Biochemist: A phenylalanine on one of the target's helices sits among side chains from several helices of our starting minibinder. The target is a core-binding (CB) domain-containing protein from Pseudonocardia, possibly just one domain of it.

Target sequence: MTVRPAPARPVAPAPRPPATPDVAAVLGPFVAWLASREPYEGLRRRQVRVVERFLRWAAADRGDPRTRRERFESEIGVGGTAEAQAVGSALDRLAEHRRILAIAPFLDD

Starting binder, 81 residues: SLAELYKKKANLAKSPSELKLGKKYLRKFYKEYIGETWPKYTEKQLKSLAKKFINKRVKNPKDRKFVIKFISLLIEIFMMA

Modelled complex:
Amino acid sequence: MTVRPAPARPVAPAPRPPATPDVAAVLGPFVAWLASREPYEGLRRRQVRVVERFLRWAAADRGDPRTRRERFESEIGVGGTAEAQAVGSALDRLAEHRRILAIAPFLDD
Amino acid sequence: SLAELYKKKANLAKSPSELKLGKKYLRKFYKEYIGETWPKYTEKQLKSLAKKFINKRVKNPKDRKFVIKFISLLIEIFMMA
């Protein structure tokens, strides 16, 4: 006798661990900014997932911050060129958003 | 760190008028070469654009040395993120 979870309509998936305060502080504004820039919801969701995975990995990382992204990309062992490009594109958008957030107050201050 | 770069900016100007000058050209450089499109520049490209901008927009040679210091901090921030 096998017990399976009931098939579900889209209702709360299995809970992920709560984001740490520093991950949530970065991810929330990033999600909002990405919505204003990327019209395709499927792509937005994929990019948010990549960015969240990176931010959680980065929160635990003790290596040199300057190589952090490169080391993440190496460690996740992407399965092909298209997947690697998708990961790179998502992290490019995170970097762009972070530069915007850092530069705007720098210009005004 | 970013905090150190913001502190460096605050310390570059020895007067409110120097700060105003630095901010003026910093905003002009940002608007002219970066803006809302956020092109993917390398550090080498940004330094080249900064030199071009300075030669084009900053008439007073004494101001050029000061303004390049401000733009150099922007480039560091751009490269950090």

How do they meet?

Structural biologist: Every structure and outcome here is computed, and none comes from an experiment. That phenylalanine is the target's Phe106, surrounded by the binder's Tyr6, Lys9, Leu26, Leu73, Leu74 and Ile77. The target's Ala102, Ile103 and Leu107 extend this nonpolar patch, with Arg99 toward one end and Asp108 and Asp109 at the other.

Biochemist: What happens with K40N in a binder loop and L73I in helix 4?

Structural biologist: The pair ranks lower than the start, which remains the baseline. Originally, Lys40 forms a salt bridge with the target's Asp92, and Leu73 rests against Phe106. Asparagine removes the charge and isoleucine reshapes the packing surface, but the variant cannot be placed reliably, so either could be responsible.

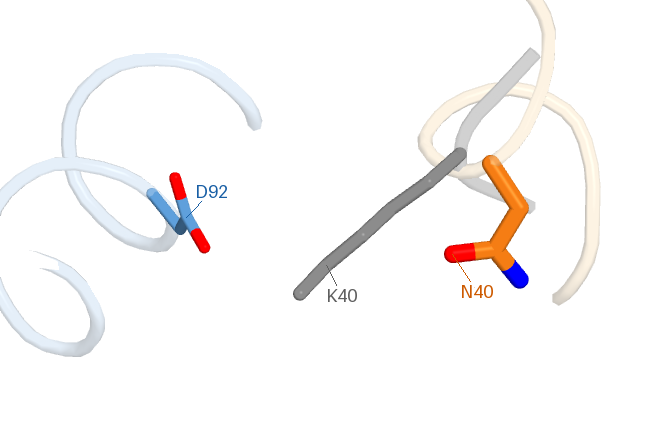
K40N near target Asp92, with the variant laid onto the earlier pose, the old side chain gray, the new one orange and the target's residues blue. These views use one predicted model apiece and draw its polar contacts as dashes; the text goes by what most predictions agree on, which may be fewer bonds.

Biochemist: And L74I alone, in helix 4?

Structural biologist: It is predicted to diminish binding. Leu74 lies against the target's Ile103 and Phe106. Isoleucine is equally greasy, so shape may matter in this design, though the variant's contacts are too uncertain to show how.

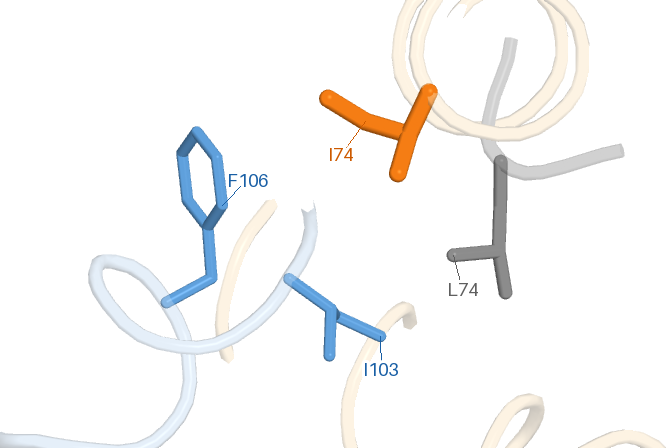
L74I beside target Ile103 and Phe106.

Biochemist: What about L74A together with W38F in the loop?

Structural biologist: That also ranks lower. Trp38 spreads across the target's Glu96, Arg99, Ile100 and Ile103, and Leu74 covers the central patch. Both replacements are smaller and plausibly bury less surface, but no dependable arrangement emerges to check that.

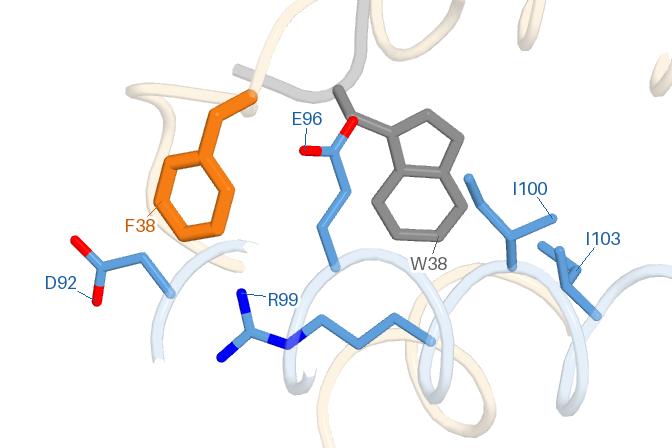
W38F with target Asp92, Glu96, Arg99, Ile100 and Ile103.

Biochemist: How does R27I fare, in helix 2?

Structural biologist: Predicted binding diminishes. Arg27 donates a hydrogen bond to the backbone of the target's Leu107, which an isoleucine side chain cannot do. That is a possible cause, although the variant's position on the target is unresolved.

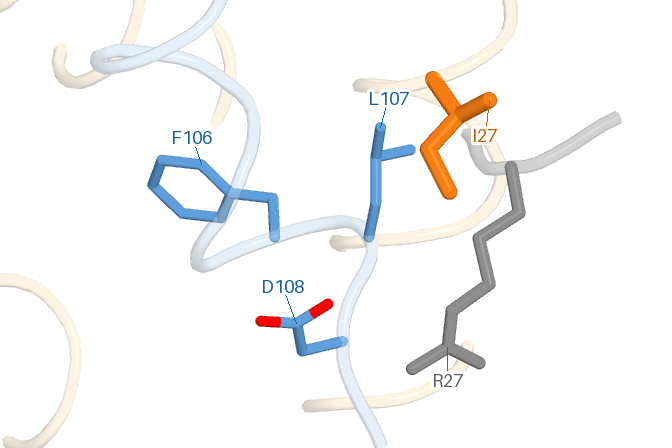
R27I near target Phe106, Leu107 and Asp108.

Biochemist: And K23R, one turn earlier on that helix?

Structural biologist: It ranks below the baseline. Lys23 hydrogen-bonds to the backbone of the target's Asp108 and leans against Asp109. Arginine keeps the positive charge, so charge alone seems insufficient, and there are no trustworthy new contacts to explain more.

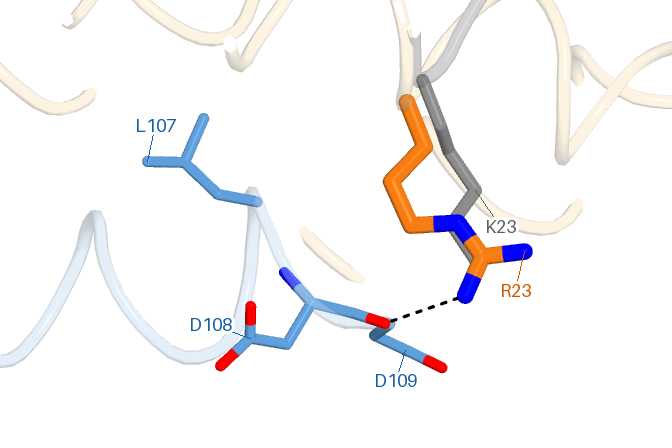
K23R alongside target Leu107, Asp108 and Asp109.

Biochemist: Suppose helix 2 takes both L19N and K23Y?

Structural biologist: Together they are predicted to diminish binding. Leu19 only grazes the target's Asp109, while tyrosine replaces the flexible lysine that reaches Asp108 with a bulky, neutral ring. The modelled complex is uncertain, and the two effects cannot be separated.

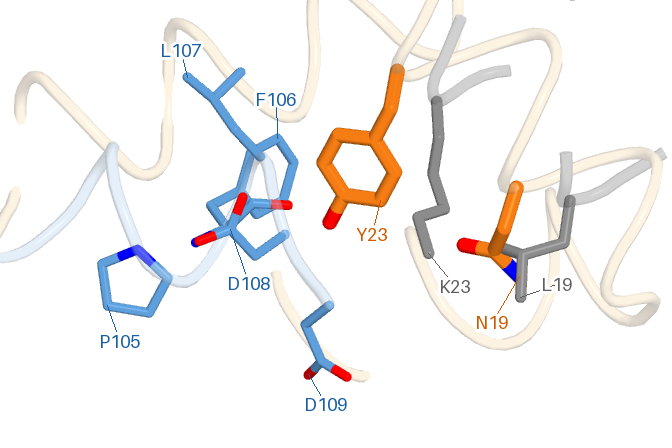
K23Y and L19N laid onto the earlier pose, with target Pro105 through Asp109.

Biochemist: What does R27K do?

Structural biologist: It ranks lower, with no clear placement on the target. Lysine, like isoleucine, fails to stand in for Arg27. I infer that arginine's reach or hydrogen-bonding geometry suits the target backbone around Leu107 in the starting design.

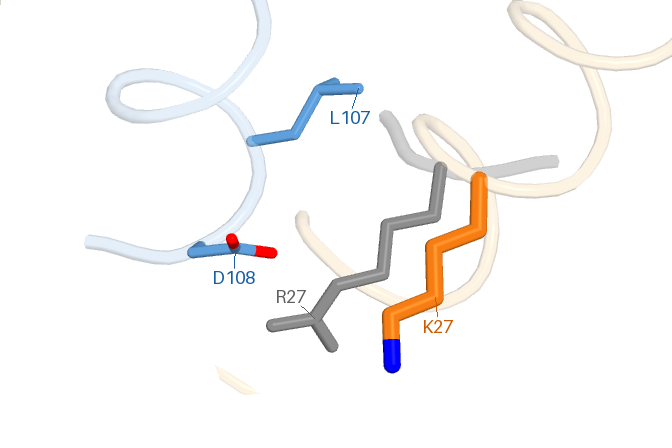
R27K laid onto the earlier pose, near target Leu107 and Asp108.

Biochemist: How about K9R in helix 1 with L26R in helix 2?

Structural biologist: Binding is expected to diminish, so the start is still the baseline. Lys9 touches the target's Phe106 and hydrogen-bonds to its backbone, while Leu26 nestles against Phe106 and Leu107. Burying a charge there could be costly, but this step neither isolates L26R nor gives a reliable structure.

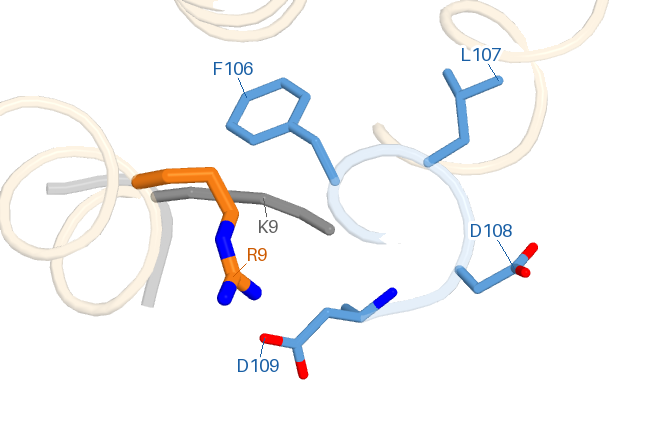
K9R laid onto the earlier pose, with target Phe106 through Asp109.

Biochemist: And K9I by itself?

Structural biologist: This change is predicted to boost binding and joins the baseline. Ile9 gives up lysine's hydrogen bond but stays against the target's Phe106. The binder's Leu19 and Lys23 now reach that residue too, and Lys23 gains a hydrogen bond to the backbone of Pro105. Meanwhile, Leu2 leaves the target's Ala102, Lys23 leaves Asp109, and Arg27 loses its bond to Leu107. Snugger nonpolar surroundings for the ring probably outweigh those losses.

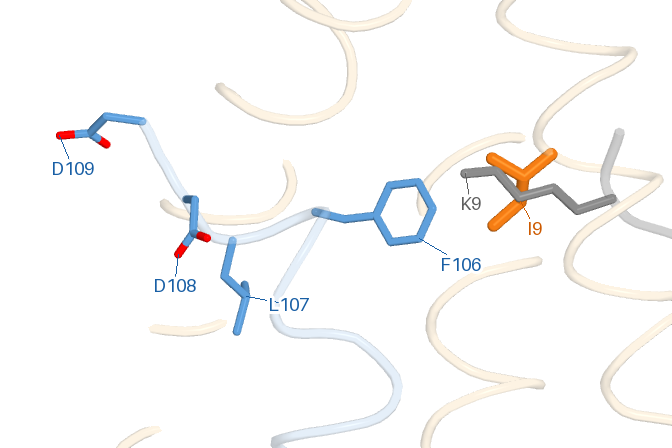
K9I with target Phe106, Leu107, Asp108 and Asp109.

Biochemist: From there, what comes of R27H with L74M?

Structural biologist: The variant ranks lower. In the new baseline, Arg27 touches the target's Leu107, bonds to the Asp108 backbone and forms a salt bridge with Asp109. The shorter histidine merely brushes Leu107, and the binder's Lys23 also loses its bond to Asp108. Met74 keeps leucine's partners, so I suspect position 27, without being able to clear methionine.

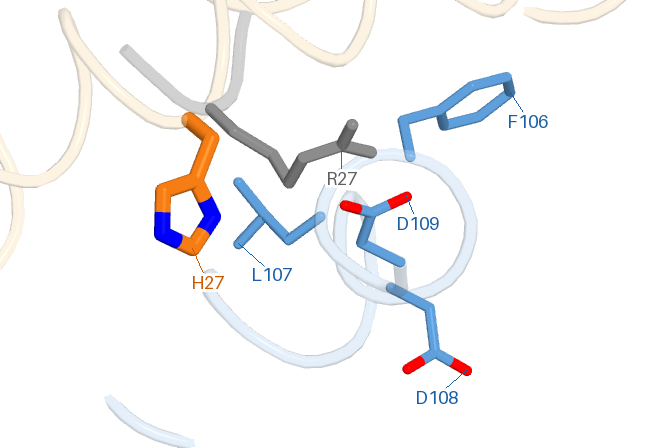
R27H beside target Phe106 through Asp109.

Biochemist: What about K23N with L74V?

Structural biologist: The ranking is about level, and neither change is kept. Asn23 still touches the target's Phe106 but lacks lysine's bonds to the Pro105 and Asp108 backbones. Val74 retains Ile103 and Phe106. Those bonds therefore look dispensable in this pairing. Valine also branches near the backbone, as isoleucine does, so branching alone is a poor explanation for the earlier L74I result.

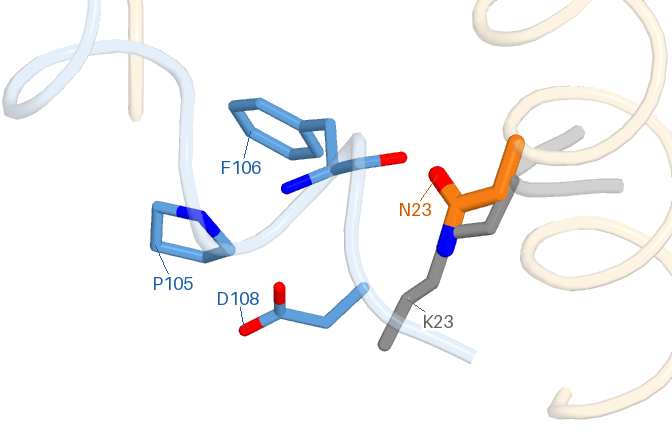
K23N near target Pro105, Phe106 and Asp108.

Biochemist: And Y30M, farther along helix 2?

Structural biologist: Predicted binding is essentially unchanged, and the baseline keeps tyrosine. Tyr30 meets the target's Ile103 and Leu107, whereas methionine meets only Ile103. The binder's Lys23 loses its bond to Asp108, and Trp38 loses a contact with the target's Ala95. Perhaps covering Ile103 is enough, but the contacts don't explain why the losses cost so little.

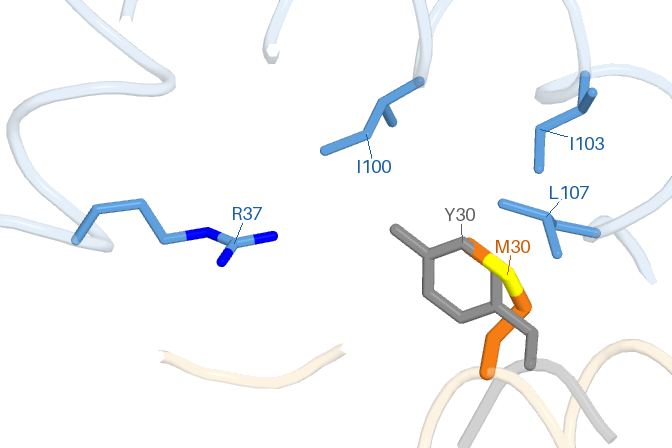
Y30M with target Arg37, Ile100, Ile103 and Leu107.

Biochemist: What happens with the neighbouring loop changes G35E and E36Y?

Structural biologist: They rank far higher, and both enter the baseline. Previously, Gly35 scarcely reaches the target's Arg37, and Glu36 hydrogen-bonds to it through the binder's backbone. Now Glu35 supplies the backbone bond and Tyr36 lies against the arginine. The binder's Phe78 also gains the target's Ile100, while Trp38 lets go of Ala95. An aromatic ring suits arginine's flat, charged group, which may explain the gain, but neither change is tested alone.

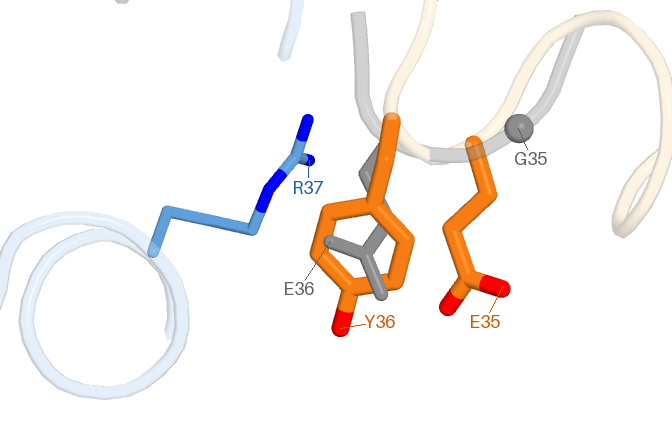
E36Y and G35E beside target Arg37.

Biochemist: How does A81E do, at the binder's C terminus?

Structural biologist: It is predicted to diminish binding. Ala81 sits against the target's Arg99, and glutamate turns that contact into a salt bridge, so the contacts alone don't account for the result. An ion pair at a mobile chain end may not repay the cost of shedding water.

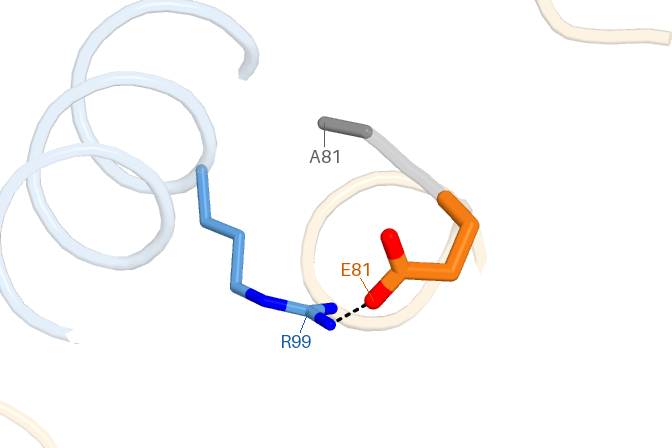
A81E near target Arg99, with the old binder laid onto the new pose.

Biochemist: And L26P with Y30K, both in helix 2?

Structural biologist: That ranks far lower. Position 26 loses the target's Phe106 and only skims Leu107, while Lys30 keeps Leu107 but loses Ile103. The binder's Leu19 also leaves Phe106, and Lys23 loses its bonds to Pro105 and Asp108. Proline may distort the helix, and lysine is a poor match for a nonpolar patch, so both could contribute.

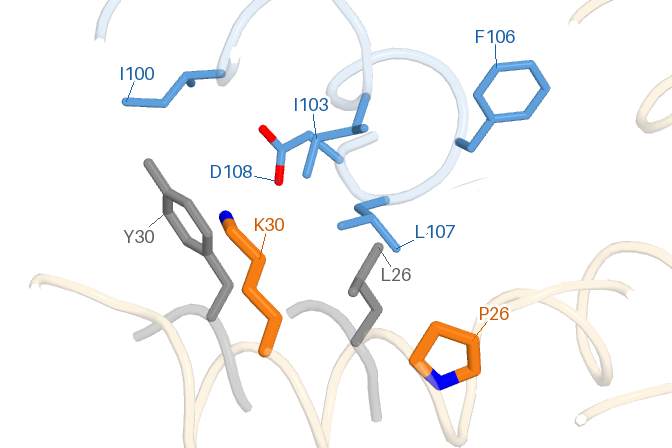
Y30K and L26P with target Ile100, Ile103, Phe106, Leu107 and Asp108.

Biochemist: What about I9F in helix 1 and W38H in the loop?

Structural biologist: Predicted binding diminishes sharply. Phe9 still meets the target's Phe106, but His38 makes no lasting contact where tryptophan lies across Glu96 and Arg99. Elsewhere, the binder's Tyr6 comes off Phe106, Ile77 comes off Ile103, and Phe78 loses its backbone bond to Arg99. Losing the broad tryptophan ring is a plausible cause, though the larger Phe9 might also displace its neighbours.

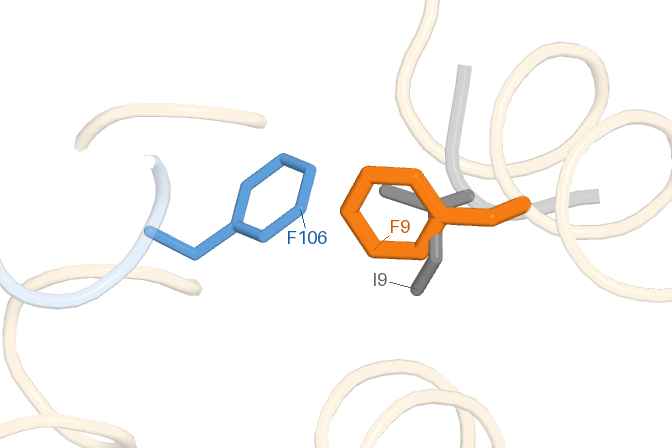
I9F beside target Phe106.

Biochemist: And L19Y in helix 2 with F78T in helix 4?

Structural biologist: This pair falls far below the baseline. Leu19 borders the target's Phe106, while Phe78 covers Arg99, Ile100 and Ile103 and bonds to Arg99 through its own backbone. Threonine may leave that surface bare, and tyrosine may crowd Phe106, but the variant has no reliable placement to distinguish these ideas.

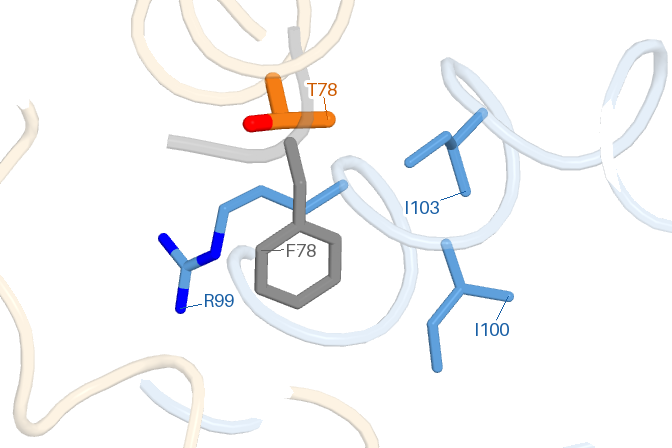
F78T with target Arg99, Ile100 and Ile103.

Biochemist: Which design ranks highest overall?

Structural biologist: The one carrying K9I, G35E and E36Y. It ranks far above the start, and its interface is predicted with confidence.

Its sequence: SLAELYKKIANLAKSPSELKLGKKYLRKFYKEYIEYTWPKYTEKQLKSLAKKFINKRVKNPKDRKFVIKFISLLIEIFMMA

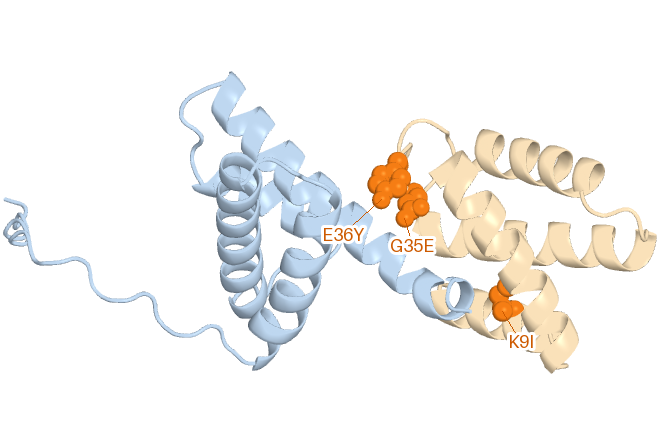
The whole final complex, with the target pale blue, the binder pale orange and the side chains changed by K9I, G35E and E36Y as orange spheres.

Biochemist: So what does this target want from a binder?

Structural biologist: The predictions favor a largely nonpolar cradle for the target's Phe106, Ile103 and Leu107. The binder builds it from aliphatic side chains at 9, 19, 26, 74 and 77, plus Tyr6 and either tyrosine or methionine at 30. Isoleucine over lysine at 9 is the one gain traced to a single change. At the rim, Tyr6 and Lys23 hydrogen-bond to the target's backbone, although asparagine at 23 is tolerated alongside Val74. Arginine is preferred at 27, even though it is not among the final design's main contacts.

They also favor aromatic rings against the target's arginines: Trp38 and Phe78 at Arg99, and Tyr36, accompanied by Glu35, at Arg37. They disfavor glutamate at 81 and, on the evidence of paired changes, smaller side chains at 38 or 78, proline or arginine at 26, and lysine at 30. Above all, the predictions favor keeping the nonpolar patch covered, and keeping a charge or adding a salt bridge does not by itself earn a higher rank.